Student: The target is putative fatty acid-binding protein 2, liver, from Eleutherozoa.

Target sequence: MPGAALNGKWVFDHGEGMDAVVKALNVPADKIPQDTNSTVDIKVNGDNITITTSFGGKTAESQMVIGQARAATELSRLSGKDVTGTPSWDGDKLVIQGAGGKGKIIREVVGGKLQVTFQFGDVSGKRIFNKA

Starting nanobody, numbered sequentially along the chain: QLQLVESGGGLVQAGGSLRLSCTASGSTLAMGWFRQGPGKEREFVAVILNFEPRIYYVDSVKGRFTISRDNAKNTLYLQMNSLKSEDTAVYYCAAAAISGGRLRAYWGKGTRVTVSS

Predicted starting complex, target first:
Amino acid sequence: MPGAALNGKWVFDHGEGMDAVVKALNVPADKIPQDTNSTVDIKVNGDNITITTSFGGKTAESQMVIGQARAATELSRLSGKDVTGTPSWDGDKLVIQGAGGKGKIIREVVGGKLQVTFQFGDVSGKRIFNKA
Amino acid sequence: QLQLVESGGGLVQAGGSLRLSCTASGSTLAMGWFRQGPGKEREFVAVILNFEPRIYYVDSVKGRFTISRDNAKNTLYLQMNSLKSEDTAVYYCAAAAISGGRLRAYWGKGTRVTVSS
Repeated sequence: MPGAALNGKWVFDHGEGMDAVVKALNVPADKIPQDTNSTVDIKVNGDNITITTSFGGKTAESQMVIGQARAATELSRLSGKDVTGTPSWDGDKLVIQGAGGKGKIIREVVGGKLQVTFQFGDVSGKRIFNKA
Repeated sequence: QLQLVESGGGLVQAGGSLRLSCTASGSTLAMGWFRQGPGKEREFVAVILNFEPRIYYVDSVKGRFTISRDNAKNTLYLQMNSLKSEDTAVYYCAAAAISGGRLRAYWGKGTRVTVSS
């Protein structure tokens, strides 16, 4: 079953590779808070996927169906505009491709850790989570 | 050619409130506010990084200012409460965005905020 390893609760460990955006705006690096207590709960039931995200004491739920375009809350936040996204399987990777090429999010398990990759043009970044 | 248009500046008494707006003409990866007070260099005020709900503020405005974004309107807001005379500045909207496959920074023309006693 594609994506079975994604199931479960995941606790944020660290991020990689999005420093270019911070640098482009000359945001002082010492002003970035280190609050990283976010969690992700993923439930894969065939082509039906529920992702529940918690950070800063707030919870958001996304319901996805493979092959069906839906409002993509994460891609919309990343692009600053309302964007639809279509989830698909690439092997065991869950890929959400934004409409009109407006970015991509990839979720996969590598070495027992959840990796969430964001890609926009020449910019990409990862968020890495440990199994809870 | 991403364009950023600010509005909402003006004259306000100390302790008062203003809300600044900035509308972007296209997609962004981050947006933020900077300010330049009389005789001072431009300083960071607040930023939203789009790849997670990460919001950063300069210490002097924490608890008084709130940055937010309306994705449907492609508009960034800065709610400024409990304003002080030292908040007097030209406030600039800034954005990081992909143009021609490359990350670029964009700046608005600024909106003036004057806080009087």

Tutor: Every structure and outcome here is a computed prediction, and none is a measurement.

Student: Round one changes binder Asn50 to Met. The asparagine lies against target Arg77 and Leu78 and hydrogen-bonds to their backbone. What happens?

Tutor: The edit is predicted to boost binding, so this becomes the working design. Met50 touches the same residues and bonds to Arg77 through its own backbone. Its nonpolar side chain may suit target Leu78 better.

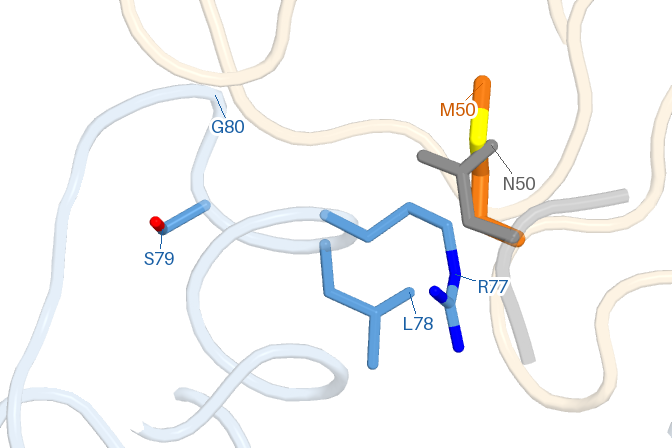
Binder Asn50 to Met near target Arg77 and Leu78, with the old side chain gray, the new one orange and target residues blue. In every panel, a dashed line is a polar contact in that particular model; only those that persist from model to model count as bonds in the text.

Student: Round two makes Leu49 to Tyr and Ala97 to Gly. The leucine touches target Val22, while the alanine has no stable contact.

Tutor: The pair ranks better and is kept. Tyr49 meets target Val21 and Pro33 and hydrogen-bonds to the Lys31 backbone. Gly97 has no regular partner, so tyrosine seems the likelier cause, though this round cannot separate them.

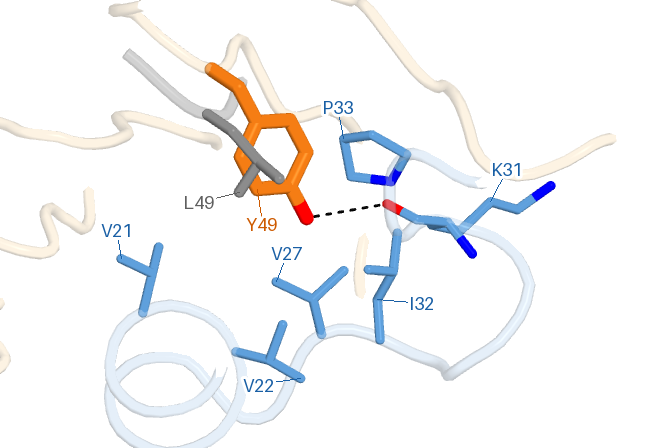
Binder Leu49 to Tyr near target Val21, Lys31 and Pro33.

Student: What about Tyr49 to Leu, Met50 to Asn, Arg54 to Lys and Gly97 to Ala? That reverses the earlier edits and replaces an arginine touching target Pro33 and Phe55 and salt-bridging Asp35.

Tutor: Predicted affinity is far lower, and the working design stands. Lys54 retains the salt bridge, so the reversals, which remove the tyrosine's hydrogen bond, probably matter more.

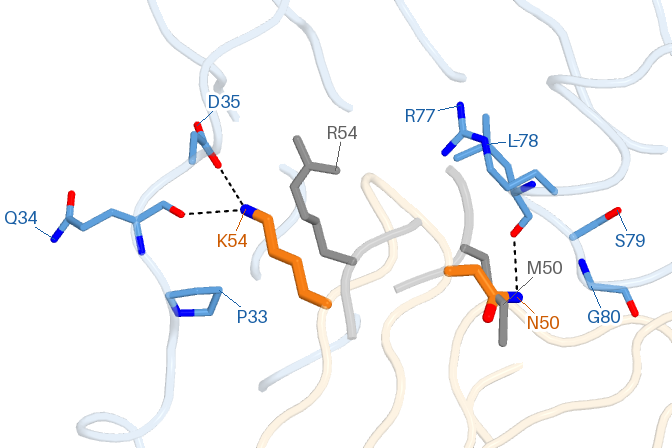
Binder Arg54 to Lys and Met50 to Asn near target Asp35, Arg77 and Leu78.

Student: Round four pairs Glu52 to Asp with Arg54 to Lys. The glutamate rests against target Phe55 and forms a salt bridge with Arg127.

Tutor: It comes out behind in the prediction and is dropped. Asp52 still pairs with target Arg127 but leaves Phe55, and Lys54 touches Asp35 without a salt bridge. The charges are unchanged, so reach or geometry may be responsible.

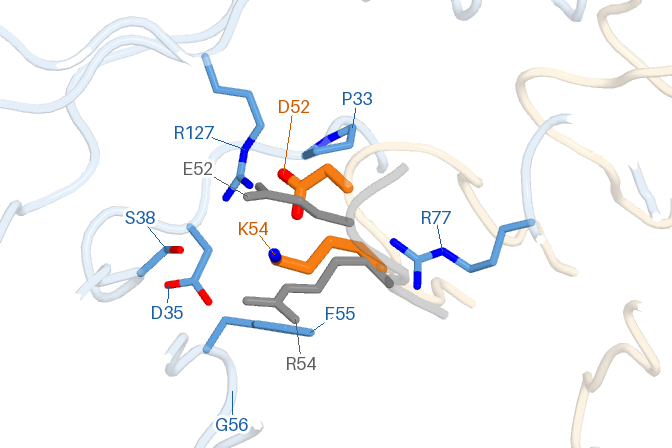
Binder Glu52 to Asp and Arg54 to Lys near target Asp35, Phe55 and Arg127.

Student: And Tyr49 to Leu with Arg54 to Gly? Both current residues touch target Pro33.

Tutor: That ranks worse and is set aside. Leu49 reaches target Met18 but cannot supply the hydrogen bond to Lys31, and Gly54 makes no lasting contact. Either loss could contribute.

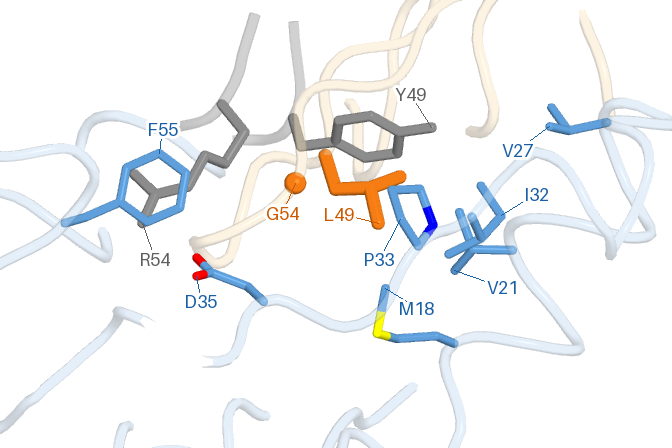
Binder Tyr49 to Leu and Arg54 to Gly near target Met18, Pro33 and Asp35.

Student: Round six is Tyr49 to Gly alone, at the spot contacting target Val21, Lys31 and Pro33.

Tutor: It is expected to reduce affinity sharply, so tyrosine stays. The binder cannot be placed reliably, leaving no new contacts to read. Presumably the tyrosine side chain helps anchor it.

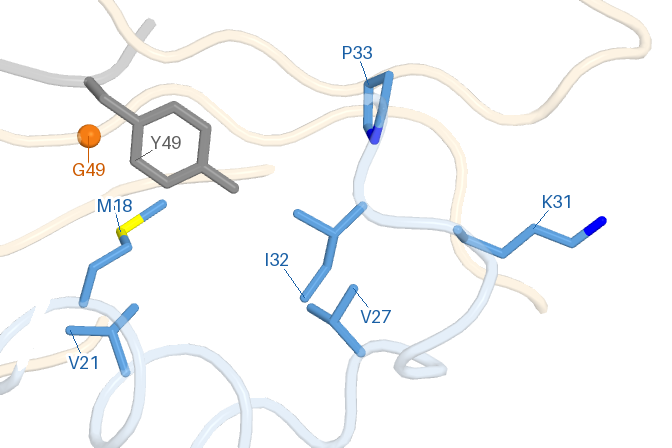
Binder Tyr49 to Gly near target Val21, Lys31 and Pro33.

Student: Next come Tyr49 to Ile, Arg54 to His, Tyr56 to Ile and Ala95 to Met. Positions 49 and 54 start as before, Tyr56 lies along target Lys31 to Pro33, and Ala95 grazes Leu25.

Tutor: Predicted affinity is lower, and none is kept. Ile56 and Met95 have the same neighbors as their predecessors, but Ile49 and His54 only brush the target, which may explain the decline.

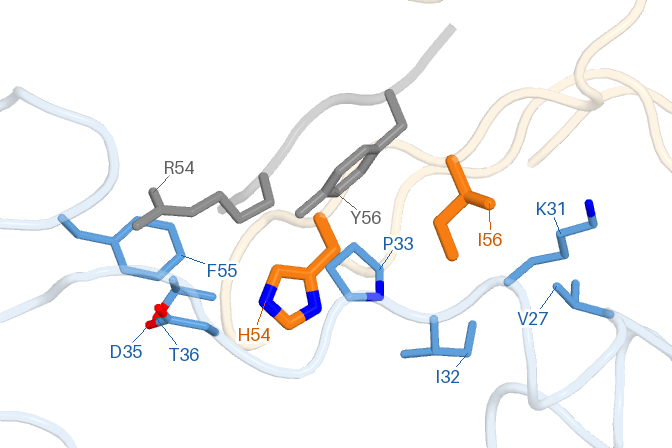
Binder Arg54 to His and Tyr56 to Ile near target Lys31, Pro33 and Phe55.

Student: Round eight changes Ala96 to Met. The alanine sits against target Val21 and Leu25.

Tutor: It is predicted to diminish binding greatly, with no dependable bound arrangement, so alanine remains. There is probably little room for more than a methyl group against these helical residues.

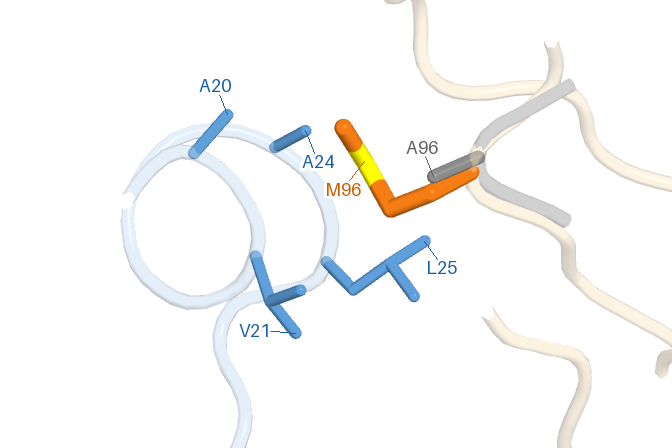
Binder Ala96 to Met near target Val21 and Leu25.

Student: How does Glu52 to Lys fare? The glutamate still touches target Phe55 and pairs with Arg127.

Tutor: It comes out ahead in the prediction and enters the working design. Lys52 forms a salt bridge with target Glu74, which apparently outweighs lying beside the positive Arg127. This site offers a partner for either charge.

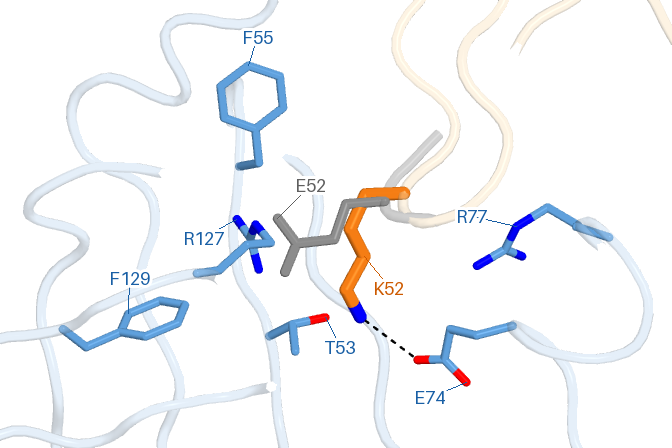
Binder Glu52 to Lys near target Glu74 and Arg127.

Student: Round ten combines Arg54 to Ala and Ala96 to Leu. The arginine contacts target Pro33, Asp35 and Phe55, close to positive Arg127, and the alanine meets Val21 and Leu25.

Tutor: It ranks far worse and is discarded. Ala54 keeps only target Pro33, while Leu96 retains the alanine's neighbors. Crowding at 96 would fit the methionine result, but neither edit is isolated.

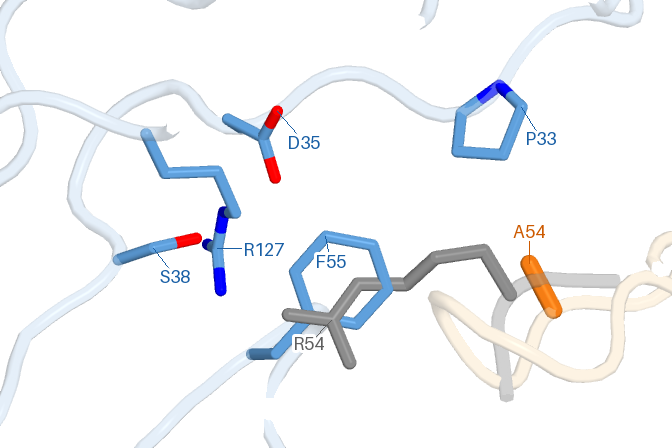
Binder Arg54 to Ala near target Pro33, Asp35 and Phe55.

Student: Now Phe51 to Thr, Tyr56 to Val, Ile98 to Gln and Arg102 to Lys. Phe51 nestles among target residues including Ile105, Val116 and Phe118. Tyr56 lines the target's Lys31 loop, Ile98 touches its Phe120 and Val123, and Arg102 skims Val123.

Tutor: Predicted affinity is much lower, no trustworthy placement emerges, and the edits are dropped. Losing so much nonpolar surface is a plausible cause, though no single edit can be blamed.

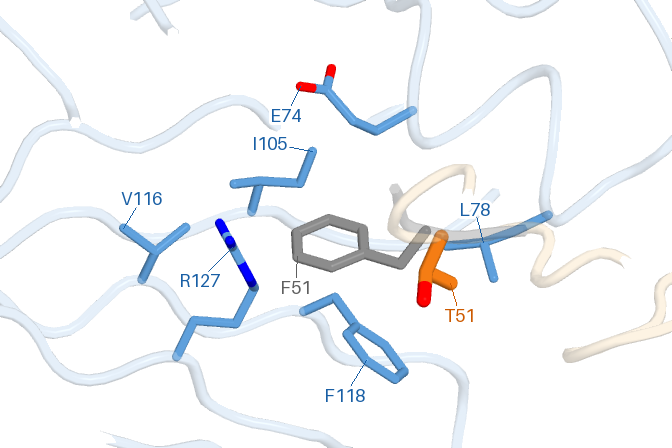
Binder Phe51 to Thr, laid onto the earlier design's pose, near target Ile105, Val116 and Phe118.

Student: Round twelve makes Ser27 to Phe, Leu29 to Arg, Tyr49 to Phe and Gly101 to Arg. On the target, the serine touches Phe120, the leucine meets Val21, Phe118 and Val123, the tyrosine bonds to Lys31, and the glycine pairs backbones with Asp122.

Tutor: This falls far behind in the prediction and is not kept. Its placement is too uncertain to explain why, although a charge in Leu29's oily surroundings could be costly.

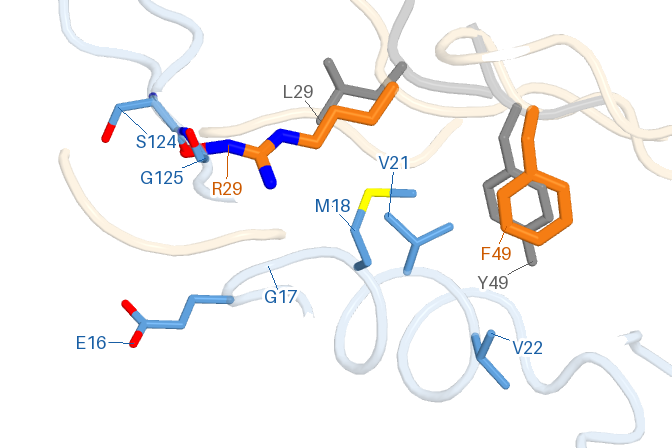
Binder Leu29 to Arg and Tyr49 to Phe near target Met18, Val21 and Val22.

Student: What of Arg54 to Gly, Ile98 to Arg, Leu103 to Ile and Ala105 to Tyr? Arg54 and Ile98 sit as before, Leu103 touches target Ala20 and Val21, and Ala105 touches target Ala24.

Tutor: They are expected to reduce affinity strongly, so the working design is unchanged. Again the complex is uncertain. Charge beside target Phe120, or bulk against the helix, might be responsible.

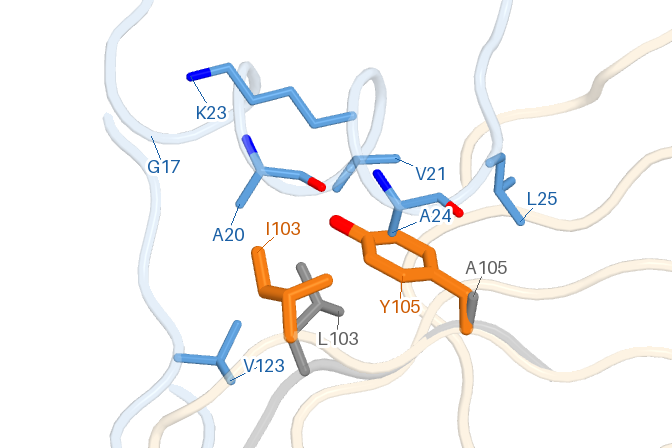
Binder Ala105 to Tyr and Leu103 to Ile, laid onto the earlier design's pose, near target Ala20, Val21 and Ala24.

Student: Round fourteen brings Lys52 to Glu, Arg54 to Ala, Arg104 to Tyr and Ala105 to Pro. Lys52 and Arg54 pair with target Glu74 and Asp35 respectively, both near Arg127. Arg104 has no settled contact, and Ala105 meets target Ala24.

Tutor: Predicted affinity is higher, and all four carry forward. Glu52 regains its bridge to target Arg127 and touches Pro33 and Phe55. Ala54 keeps target Pro33, Pro105 keeps Ala24, and Tyr104 remains unengaged. Less repulsion around Arg127 may help, but the gain belongs to the group. Alanine at 54 is tolerated here, adding suspicion to Leu96 in round ten.

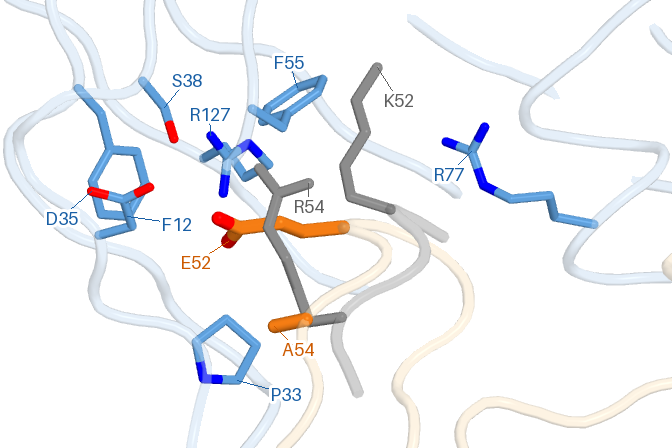
Binder Lys52 to Glu and Arg54 to Ala near target Pro33, Phe55 and Arg127.

Student: Then Tyr49 to Phe by itself? The tyrosine now touches target Met18, Val21 and Lys31 through Pro33, still bonding to the Lys31 backbone.

Tutor: It ranks far worse, so tyrosine is retained. Phe49 keeps target Met18, Val21 and Pro33 but loses Lys31 and Ile32. Only the hydroxyl is removed, which points to its hydrogen bond as important.

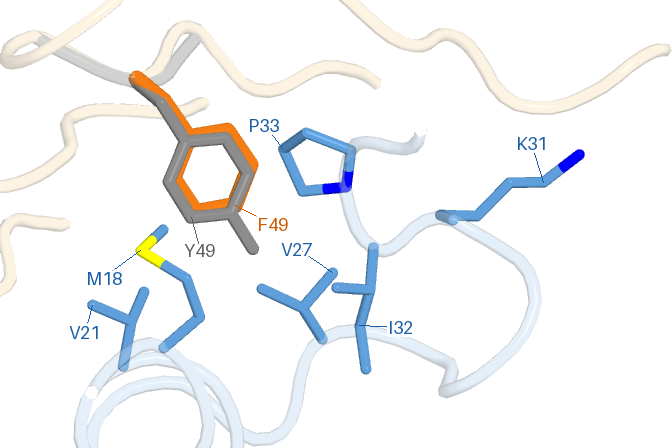
Binder Tyr49 to Phe near target Lys31, Ile32 and Pro33.

Student: Round sixteen changes Ile98 to Leu, where the binder meets target Phe120 and Val123.

Tutor: It is predicted to diminish binding markedly and is rejected. Leu98 has the same partners, so local contacts do not explain this. Binder Leu29, Ala30 and Phe34 lose helix contacts, hinting that different branching shifts the fit.

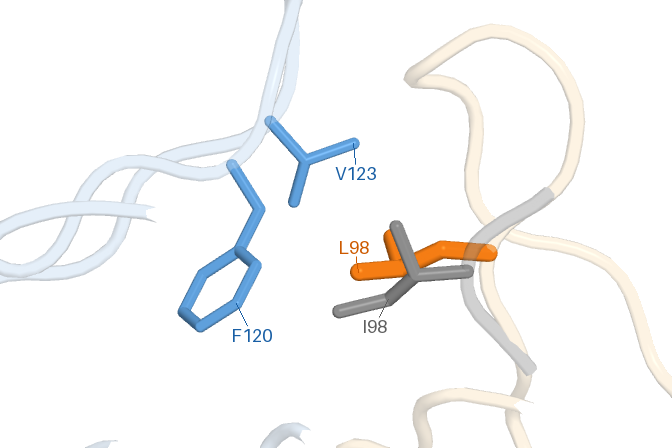
Binder Ile98 to Leu near target Phe120 and Val123.

Student: And Leu103 to Val? The leucine currently touches target Ala20 and Val123.

Tutor: Predicted affinity is far lower, and leucine stays. Val103 touches target Ala20 and Val21 but not Val123, so it may be too short to span helix and strand.

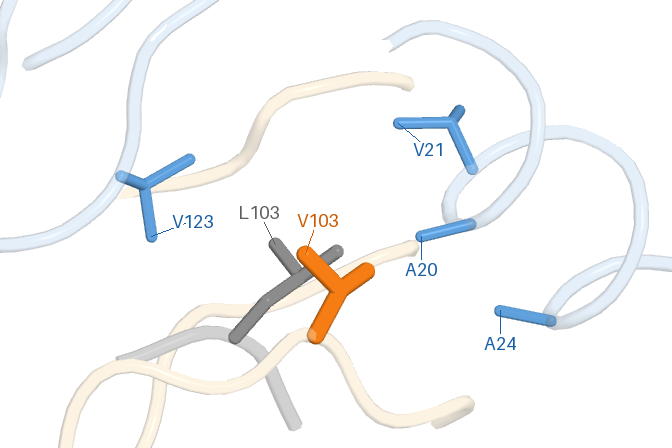
Binder Leu103 to Val near target Ala20, Val21 and Val123.

Student: Round eighteen pairs Thr28 to Phe with Leu103 to Tyr. The threonine shares a backbone hydrogen bond with target Leu78, and the leucine sits as before.

Tutor: The pair comes out far behind in the prediction and is dropped. Phe28 preserves the backbone bond, while Tyr103 keeps target Ala20 but loses Val123. A poor fit at 103 is plausible, though Phe28 may contribute.

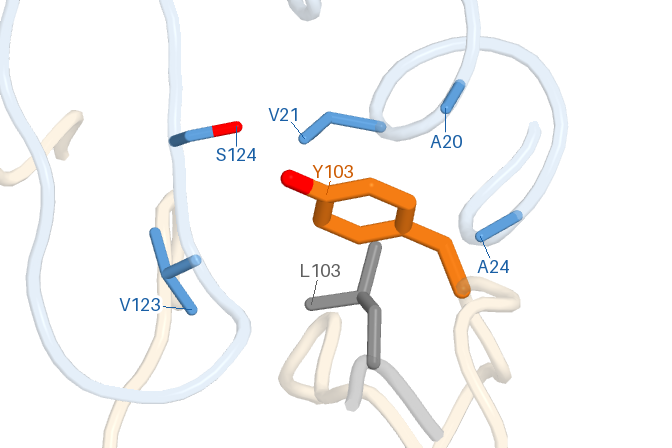
Binder Leu103 to Tyr near target Ala20 and Val123.

Student: Which design is best overall?

Tutor: The working design from round fourteen, which ranks far better than the start. It carries Leu49 to Tyr, Asn50 to Met, Arg54 to Ala, Ala97 to Gly, Arg104 to Tyr and Ala105 to Pro.

Its sequence: QLQLVESGGGLVQAGGSLRLSCTASGSTLAMGWFRQGPGKEREFVAVIYMFEPAIYYVDSVKGRFTISRDNAKNTLYLQMNSLKSEDTAVYYCAAAGISGGRLYPYWGKGTRVTVSS

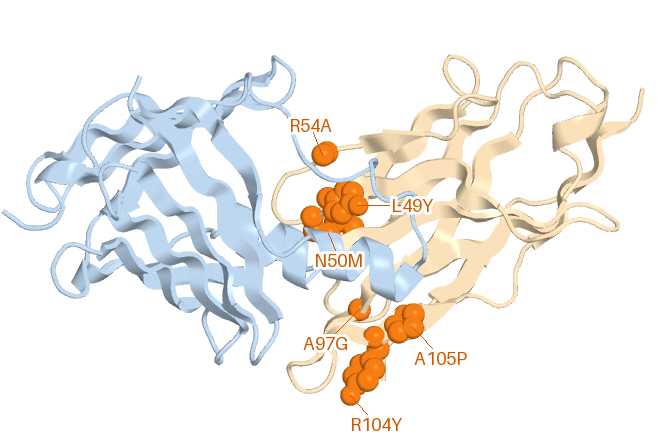
The whole final complex, with the target pale blue, the binder pale orange and side chains that differ from the start as orange spheres.

Student: So what does this target want from a binder?

Tutor: The predictions favor closely fitted nonpolar side chains with well-placed polar bonds. Single edits support tyrosine at 49, bonding to the target's Lys31 backbone, and methionine at 50, against its Arg77 and Leu78. They also support a small alanine at 96 against the target helix, isoleucine at 98 by Phe120, and leucine at 103 between Ala20 and Val123.

Binder Leu29, Phe51 and Tyr56 supply further nonpolar contact, though they are edited only in groups. Position 52 seems to suit a long charged side chain that reaches target Glu74 or Arg127, with the preferred charge perhaps depending on residue 54.

The predictions argue against removing the hydroxyl at 49, enlarging 96 or reshaping 98 and 103, and, less certainly, against putting charges into nonpolar patches. Even conservative swaps at 49, 98 and 103 carry a large predicted cost.